# A nanobody against a Halobacteriales HTH DNA binding domain-containing protein

Target sequence: MRYVTLLVSPSEGQGFHPVGGRIARDPDVTGEAIHRMNDLGDGTVTLLTELSGDVDRYRAIMTDTPEVREFTVAVDDEGHGWAYSRIETNDLVEYMLARGRELELVRDMPIELTDRGGQRVTLIGTDAAFARAAEFDEPPGYEITVEKTGEYHPEGGRLLDALTSRQREVLEAAVAVGYYEAPREATHEDVAEAVGCSPATAGEHLQKVERAVFGALVG

Starting nanobody (VHH) sequence: QVQLQESGGGLVQAGGSLRLSCAASGHTFSDLSMGWFRQAPGKEREFVGAINGKKGKISYADSVKDRFTISRDNAKNTVYLEMNNLKPEDTAVYYCAASIVAIGIYLTEGAYDYWGQGTQVTVSS

Co-folded model of the target and the binder:
């Protein structure tokens, strides 16, 4: 099965919804991710949203936004926020929900929220399902960018998401030359030659890769 | 399995033109999204332009917009990059790439499943 990671960006600058747009423009609060989303079928959705920054700004925004039917916020010991909300949909949100039902694709959660009011969504399905998805036009007012695609692995795909493009290149080279074989078949020098950097730089890249991947696995 | 072969690279004078071709095999060509990337010495590979497989939507990097044109010929299973008004900074190895996922705009290396070997383009002053 295949995954496709999409960046879905509204071209009009207001986000997908007034709530998301107002939060994205606020300098003191950041939406991090939508961990759950339920379409209630009555013109509303419920969301579980991860937040960082000033939770009181979030409360003020939600209180002042007419589309918000209800919300509550819990703050953990580190000041990290978690919000339940029920909000009214709009035409764009309803369009996206309808496409999600028609495309026979699984949405991998969470949906990451970007600093420009967009969403990073990973979809999972067959090559045939993605070929059918390509038959639909983008609605006016937003743009879909494909960031990456590949074979879906429940743990492996998420681990690779923690890496920069350069870090992935270094990791792939290290695997290819046998750096991670037991017994080891290559050195930092061999990795460095494969990617065009010094052995010291290759070592630093590999250490950062290992920190990111092993930290995600156990941590 | 998709196989890609670039051709048409070479040496050209600044202000000149060159047309690259990328022949694809091993999949229904009209379903492929096709992209062009380039890598200058000592730099990371960068996006040049792409054409969506189903809808034919074309996108270009800002640095080549209005100078480069992407087209495809489904009968020949070939995508083209027509490069006009070439500059010394266009000197690079040019790579063709393909994806069997034909949704949206394909701007990054990670969006492509298959890669060609590359063809050298050198623009002299």
């Amino acid at each position: 099965m295949r995954y496709v990671t999409l960046l879905v960006s509204p071209s009009e600058g207001q986000g997908f919804h007034p709530v998301g747009g107002r939060i994205a423009r606020d300098p003191d609060v950041t939406g991090e991710a939508i961990h759950r989303m339920n379409d209630l079928g009555d013109g509303t959705v419920t969301l579980l949203t991860e937040l960082s920054g000033d939770v009181d700004r979030y409360r003020a925004i939600m209180t002042d936004t007419p589309e918000v039917r209800e919300f509550t916020v819990a703050v953990d010991d580190e000041g990290h926020g978690w919000a339940y909300s029920r909000i009214e949909t709009n035409d764009l949100v309803e369009y996206m929900l309808a496409r999600g039902r028609e495309l026979e694709l699984v949405r991998d959660m969470p949906i990451e929220l970007t600093d420009r009011g967009g969403q990073r969504v990973t979809l999972i399905g067959t090559d045939a399902a993605f070929a059918r998805a390509a038959e639909f036009d983008e609605p006016p007012g937003y743009e879909i960018t494909v960031e990456k695609t590949g074979e879906y692995h429940p743990e492996g795909g998420r681990l690779l998401d923690a890496l920069t493009s350069r870090q992935r290149e270094v990791l792939e080279a290290a695997v290819a030359v046998g750096y991670y074989e037991a017994p080891r078949e290559a050195t930092h020098e061999d990795v460095a030659e494969a990617v065009g950097c010094s052995p010291a730089t290759a070592g630093e890249h590999l250490q950062k890769v290992e920190r990111a991947v092993f930290g995600a696995l156990v941590g | 399995q998709v196989q890609l072969q670039e051709s048409g690279g070479g040496l050209v004078q600044a202000g000149g033109s060159l047309r690259l071709s990328c022949a694809a095999s091993g999949h229904t060509f009209s379903d492929l999204s096709m992209g062009w990337f380039r890598q200058a010495p000592g730099k990371e590979r960068e996006f040049v332009g792409a054409i969506n497989g189903k809808k034919g939507k074309i996108s270009y990097a800002d640095s080549v917009k209005d100078r480069f044109t992407i087209s495809r010929d489904n009968a020949k299973n070939t995508v083209y990059l027509e490069m006009n008004n070439l500059k010394p900074e266009d000197t690079a190895v040019y790579y063709c790439a393909a994806s069997i996922v034909a949704i949206g705009i394909y701007l990054t290396e990670g969006a492509y499943d298959y890669w060609g070997q590359g063809t050298q383009v050198t623009v002299s002053s």

The site on this HTH DNA binding domain-containing protein combined strands (R2, V4, L6 and E143 to T149), a helical stretch (D127 to E135) and a loop carrying the acidic D137 and E138. The nanobody met it mainly through CDR3, with K55 reaching in from CDR2. Residues are numbered sequentially along each chain, without an antibody numbering scheme.

All structures and binding effects here were computed, and experiments would be needed to confirm them. Each design was made from, and compared with, the working design, meaning the best one up to that point.

## CDR3 along the target's strands

The predicted outcome of G110Q/A111M was a greatly destabilized complex. In the starting nanobody, G110 made a backbone-to-backbone hydrogen bond with target T149, and A111 rested against target V146. The variant could not be placed reliably, so its contacts were unknown. Main chains that approach so closely leave little room, and I suspect that one or both longer side chains did not fit.

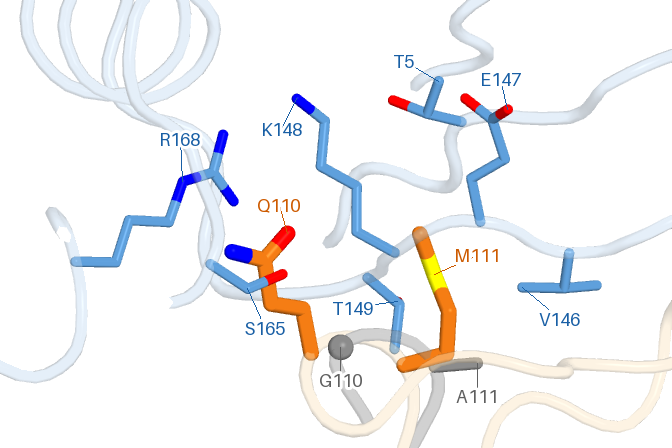
G110Q/A111M laid onto the earlier pose near target V146, E147, K148 and T149, with old side chains gray, new ones orange and target residues blue. The close-ups each come from a single predicted structure, whose polar contacts are dashed; only those that persist from model to model count as bonds in the text.

Variant I105R was predicted to lower affinity. Binder I105 had lain against target E143 while its backbone hydrogen-bonded to those of I144 and V146, as in a pair of β-strands. Arginine formed a salt bridge with target E143 and a backbone hydrogen bond to E138, and kept the I144 bond. The V146 bond passed to binder Y106, whose packing moved from target V146 to T145. The new charge pair apparently did not pay for disturbing the strand pairing.

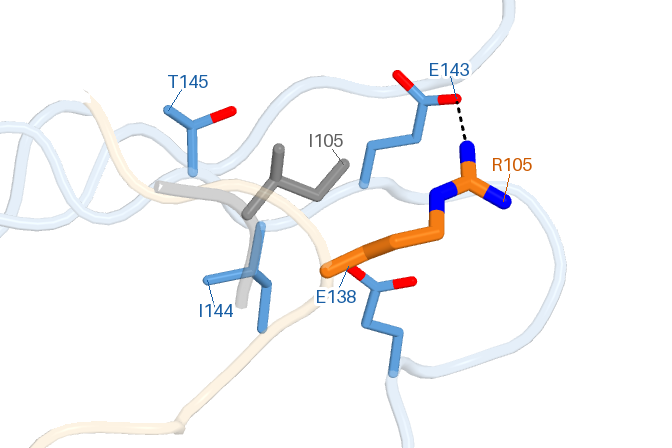
I105R beside target E138, E143, I144 and T145.

The way I read the prediction, V101Q/I105L was a loss for binding. Binder V101 had touched target R2 and V4, whereas glutamine kept only V4. Leucine at 105 reproduced the isoleucine's contacts. A polar amide beside a valine may have been the cost, but both mutations also removed β-branched residues, which favor an extended backbone, so either could have been responsible.

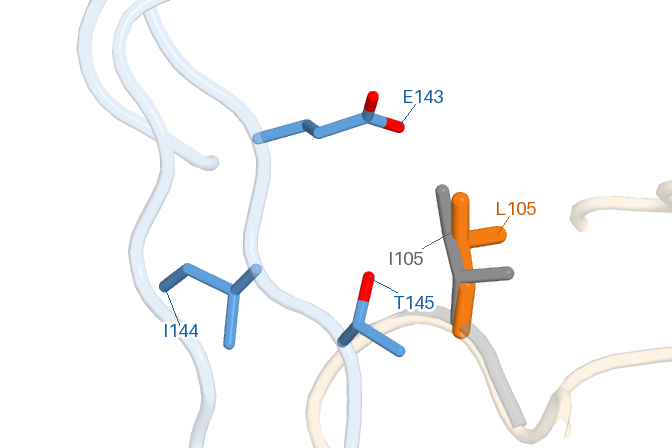
I105L, from V101Q/I105L, with target E143, I144 and T145.

For Y106W, the computed outcome was a less stable complex. The binder's tyrosine had leaned on target V146, and with tryptophan no dependable binding geometry emerged. Both are aromatic, so the larger ring system may have been the wrong shape here, though there were no new contacts to confirm it.

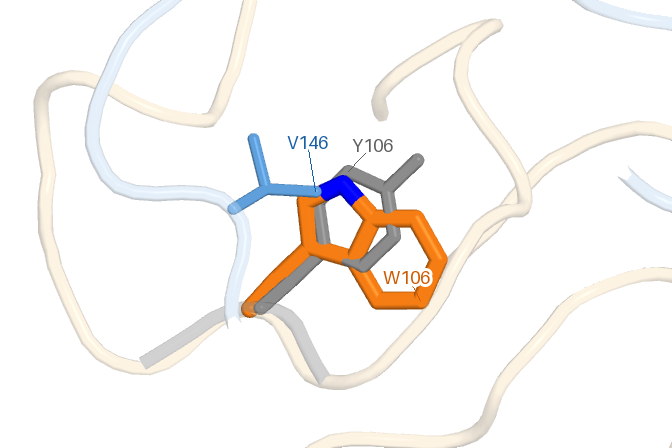
Y106W next to target V146.

Variant I100Y/T108I was modelled as strongly affinity-lowering. Binder I100 had sat against target R2 and D127, and T108 had hydrogen-bonded to the backbone of target E147. The variant's position on the target was uncertain. Isoleucine has no hydroxyl to replace threonine's, and tyrosine is longer and flatter than isoleucine, so both mutations were plausible causes.

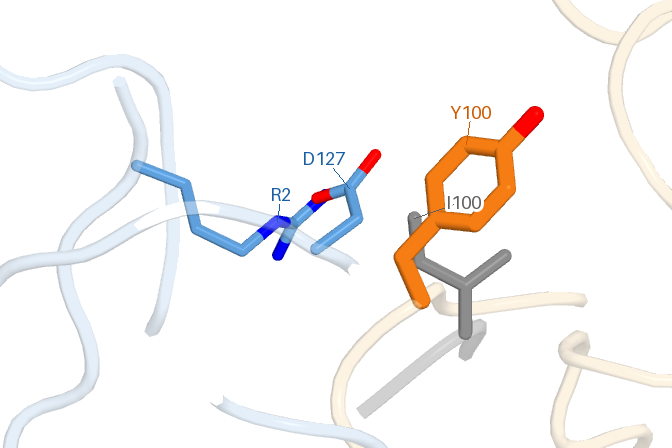
I100Y, from I100Y/T108I, with target R2 and D127.

I took S99W/Y106I as a large predicted loss for binding. Binder S99 had only grazed target T149, while Y106 had covered V146, and neither replacement could be located with confidence. A light contact need not mean there is space for tryptophan. Equally, isoleucine may have failed to stand in for the ring at 106.

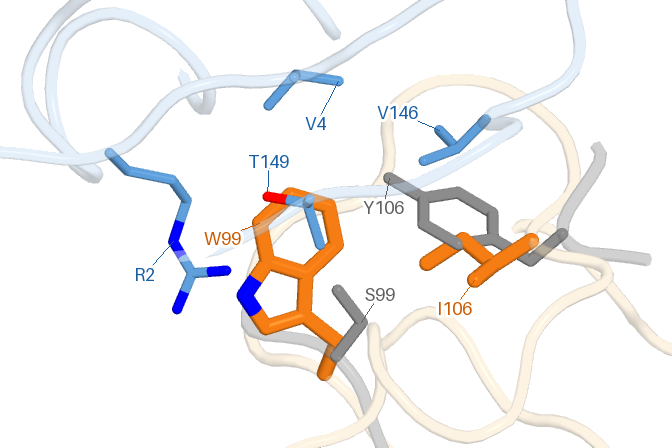
S99W/Y106I among target R2, V4, V146 and T149.

The expected outcome of A102S/Y106W was to destabilize the complex. Binder A102 had just brushed target A134, and the tyrosine against target V146 was again replaced, with no trustworthy pose resulting. Tryptophan alone had fared similarly, so serine offered no evident rescue. The starting nanobody remained the working design.

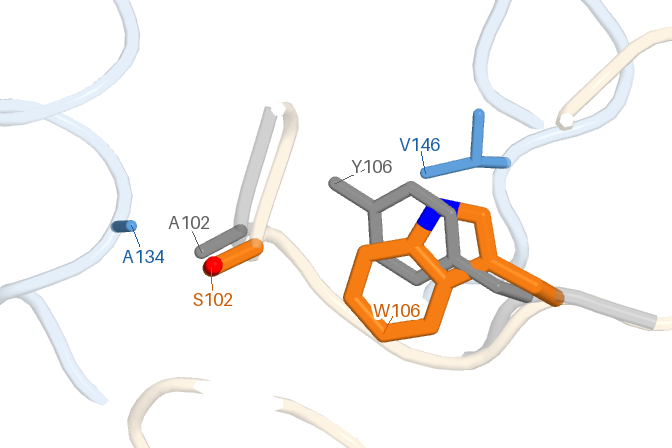
A102S/Y106W with target A134 and V146.

Variant G110N/A111F came out as sharply lowering predicted affinity. No convincing complex showed what became of the backbone bond to target T149 or the contact with V146. As with G110Q/A111M, both small binder residues had been enlarged. That suggested tight space or a need for glycine's backbone freedom, although neither position was changed alone.

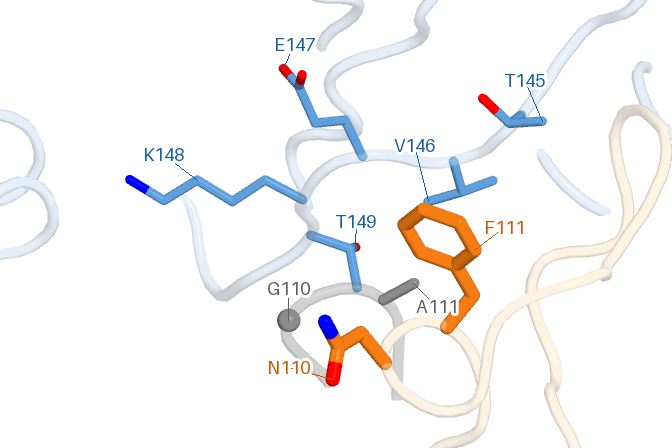
G110N/A111F along target T145 to T149.

## Between the helix and the strands

As I saw it, I103F was a predicted gain for binding. Binder I103 had nestled against target L6, A133 and A134. Phenylalanine kept those partners and also reached F130 and I144, while binder V101 lost its contact with target R2. These nonpolar helix and strand residues seemed to form a pocket that the ring filled more completely than isoleucine had. I103F became the working design.

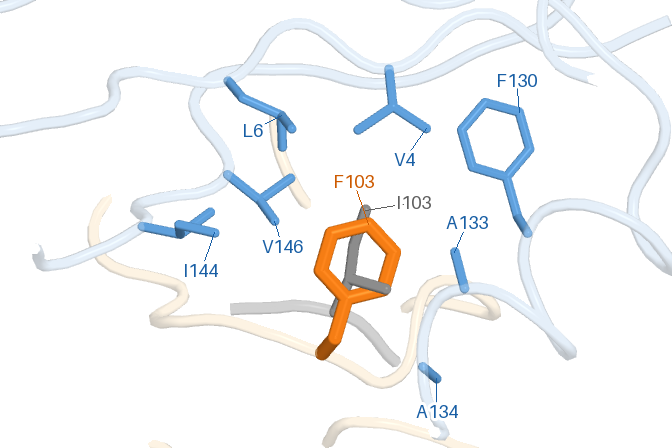
I103F among target L6, F130, A133, A134 and I144.

The modelled outcome of A102Q/Y106F was a more stable complex. Glutamine at 102 settled against target A134, which alanine had scarcely reached, and F106 kept the tyrosine's contact with target V146. Binder K55 also gained a hydrogen bond to the backbone of target A134. Closer contact with the helix may have helped, as may shedding a hydroxyl near a nonpolar surface, but the two mutations were not tried separately. Both joined I103F in the working design.

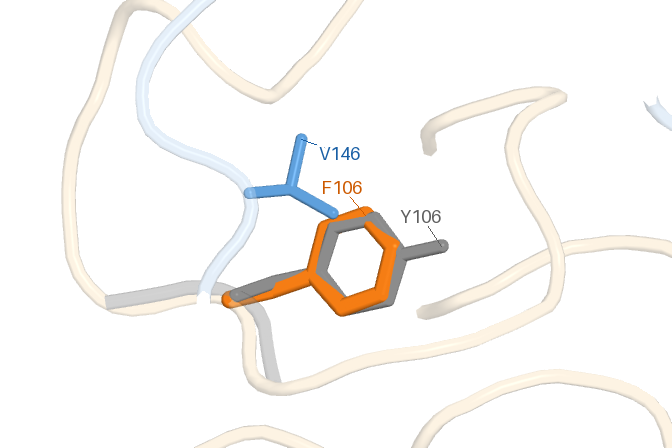
Y106F, from A102Q/Y106F, beside target V146.

Variant F103H/G104S was computed to lower affinity greatly. Binder F103 had been lodged among target L6, F130, A133 and A134, while G104 skimmed E138, I144 and V146. The variant had no well-defined placement. Histidine is smaller and more polar than phenylalanine and probably suited the pocket less well, and serine added a side chain just before the backbone pairing began.

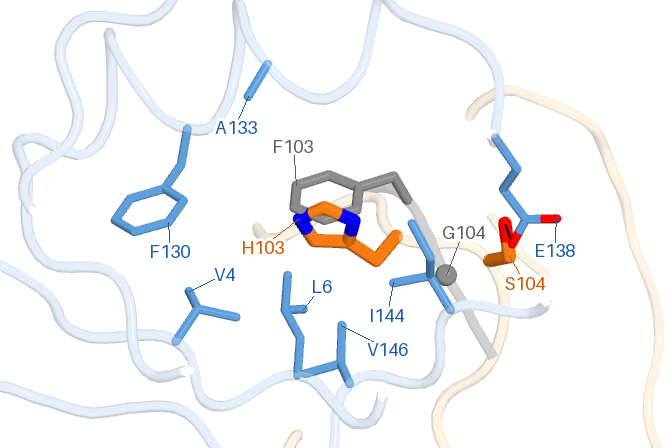
F103H/G104S with target L6, F130, A133, E138, I144 and V146.

To my eye, G104L/D113T was a heavy loss for predicted binding. It replaced the binder glycine lying close to target E138, I144 and V146, and removed the charge through which D113 formed a salt bridge with target R2. Again the new contacts could not be established. Crowding at 104, loss of the charge pair, or both could have explained it.

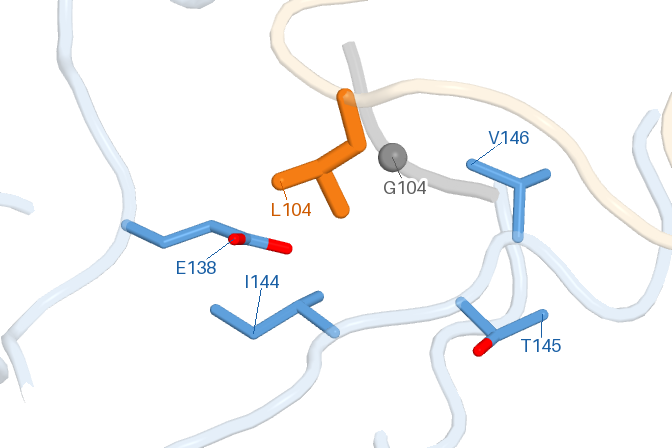
G104L, from G104L/D113T, near target E138, I144, T145 and V146.

## The charged borders of the site

The predicted outcome of K55R was a complex of about the same stability. Arginine preserved this CDR2 position's salt bridge with target D137 but lost the hydrogen bond to the A134 backbone, while binder K54 came to rest against A134. Either positive side chain seemed to suit the acidic loop. The working design kept its lysine.

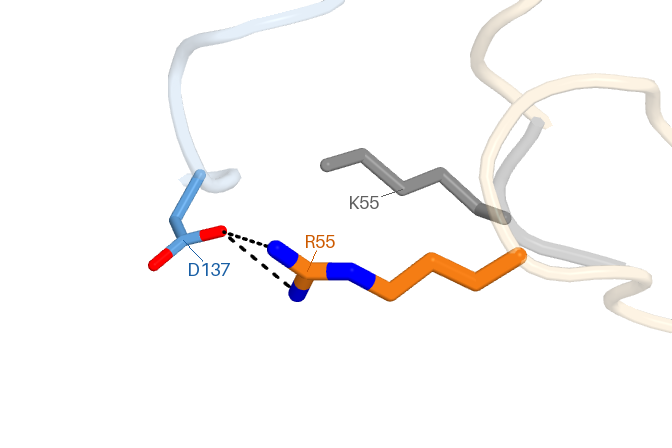
K55R and target D137, with the old binder laid onto the new pose.

Variant I100W was modelled as affinity-lowering. Isoleucine had contacted target R2 and D127, whereas tryptophan kept R2 and exchanged D127 for V4 and F130. Meanwhile binder F103 lost its own contact with target F130, and K55 lost its bond to target A134. I inferred that the bulky ring competed with F103, gaining surface at a neighbor's expense.

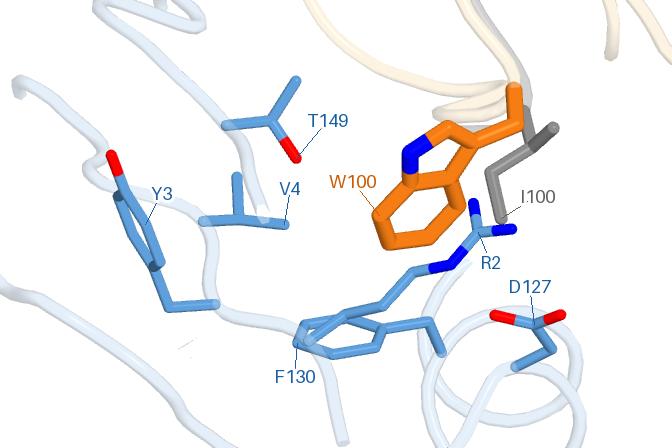
I100W among target R2, V4, D127 and F130.

The way I saw it, T108R/D113Q was a loss for computed binding. Binder R108 lay against target E147 without threonine's hydrogen bond to its backbone, and Q113 made only glancing contact with target R2 and T149 in place of the salt bridge. The binder also lost the K55 bond to target A134 and the I100 contact with D127, though its K54 now touched A134. Trading specific polar interactions for looser contact probably hurt, but the cost could not be assigned to either mutation.

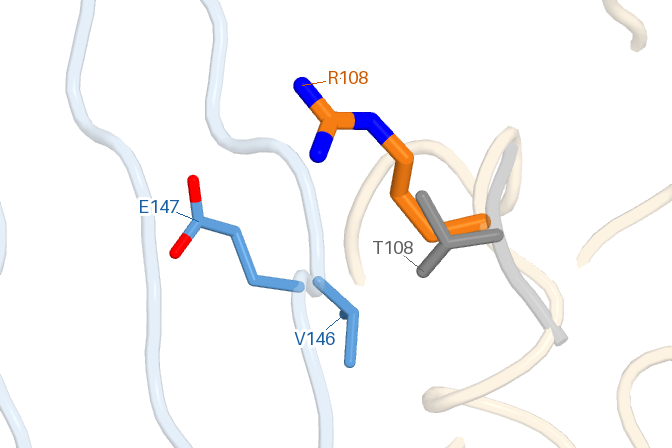
T108R, from T108R/D113Q, with target V146 and E147.

## The interface as a whole

The best design carried A102Q/I103F/Y106F. It was predicted to bind far better than the starting nanobody, and its interface was modelled with confidence.

Final sequence: QVQLQESGGGLVQAGGSLRLSCAASGHTFSDLSMGWFRQAPGKEREFVGAINGKKGKISYADSVKDRFTISRDNAKNTVYLEMNNLKPEDTAVYYCAASIVQFGIFLTEGAYDYWGQGTQVTVSS

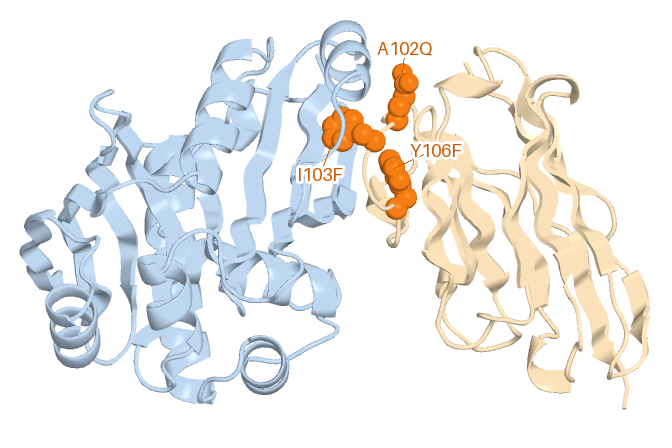
The final complex, with the target pale blue, the binder pale orange and the side chains of A102Q/I103F/Y106F as orange spheres.

The predictions favored a CDR3 that filled the nonpolar pocket by the helix while pairing with the target's strand. Phenylalanine at binder position 103, against target L6, F130, A133 and A134, was the only gain traced to a single mutation. Glutamine at 102 and phenylalanine at 106 were favored as a pair.

Along the strand, the favored binder kept I105 with its backbone bonds to target I144 and V146, a threonine at 108 bonded to the E147 backbone, and small residues at 104, 110 and 111. Aliphatic I100 and V101 covered target R2, D127, V4 and T149. At the borders, the binder offered an acidic D113 to target R2 and lysine or arginine at 55 to target D137. The evidence for binder positions 101, 104, 108, 110, 111 and 113 came only from paired mutations. Binder L107, against target T145, and K57, salt-bridged to target E138 in the final complex, were never varied.

The predictions argued against tryptophan at binder position 100 or 106 and arginine at 105. With less certainty about individual residues, they also disfavored a polar ring at 103, added bulk at 99, 104, 110 or 111, and giving up the polar anchors at 108 and 113. Extra size was favored where it appeared to fill available space and left the backbone pairing intact.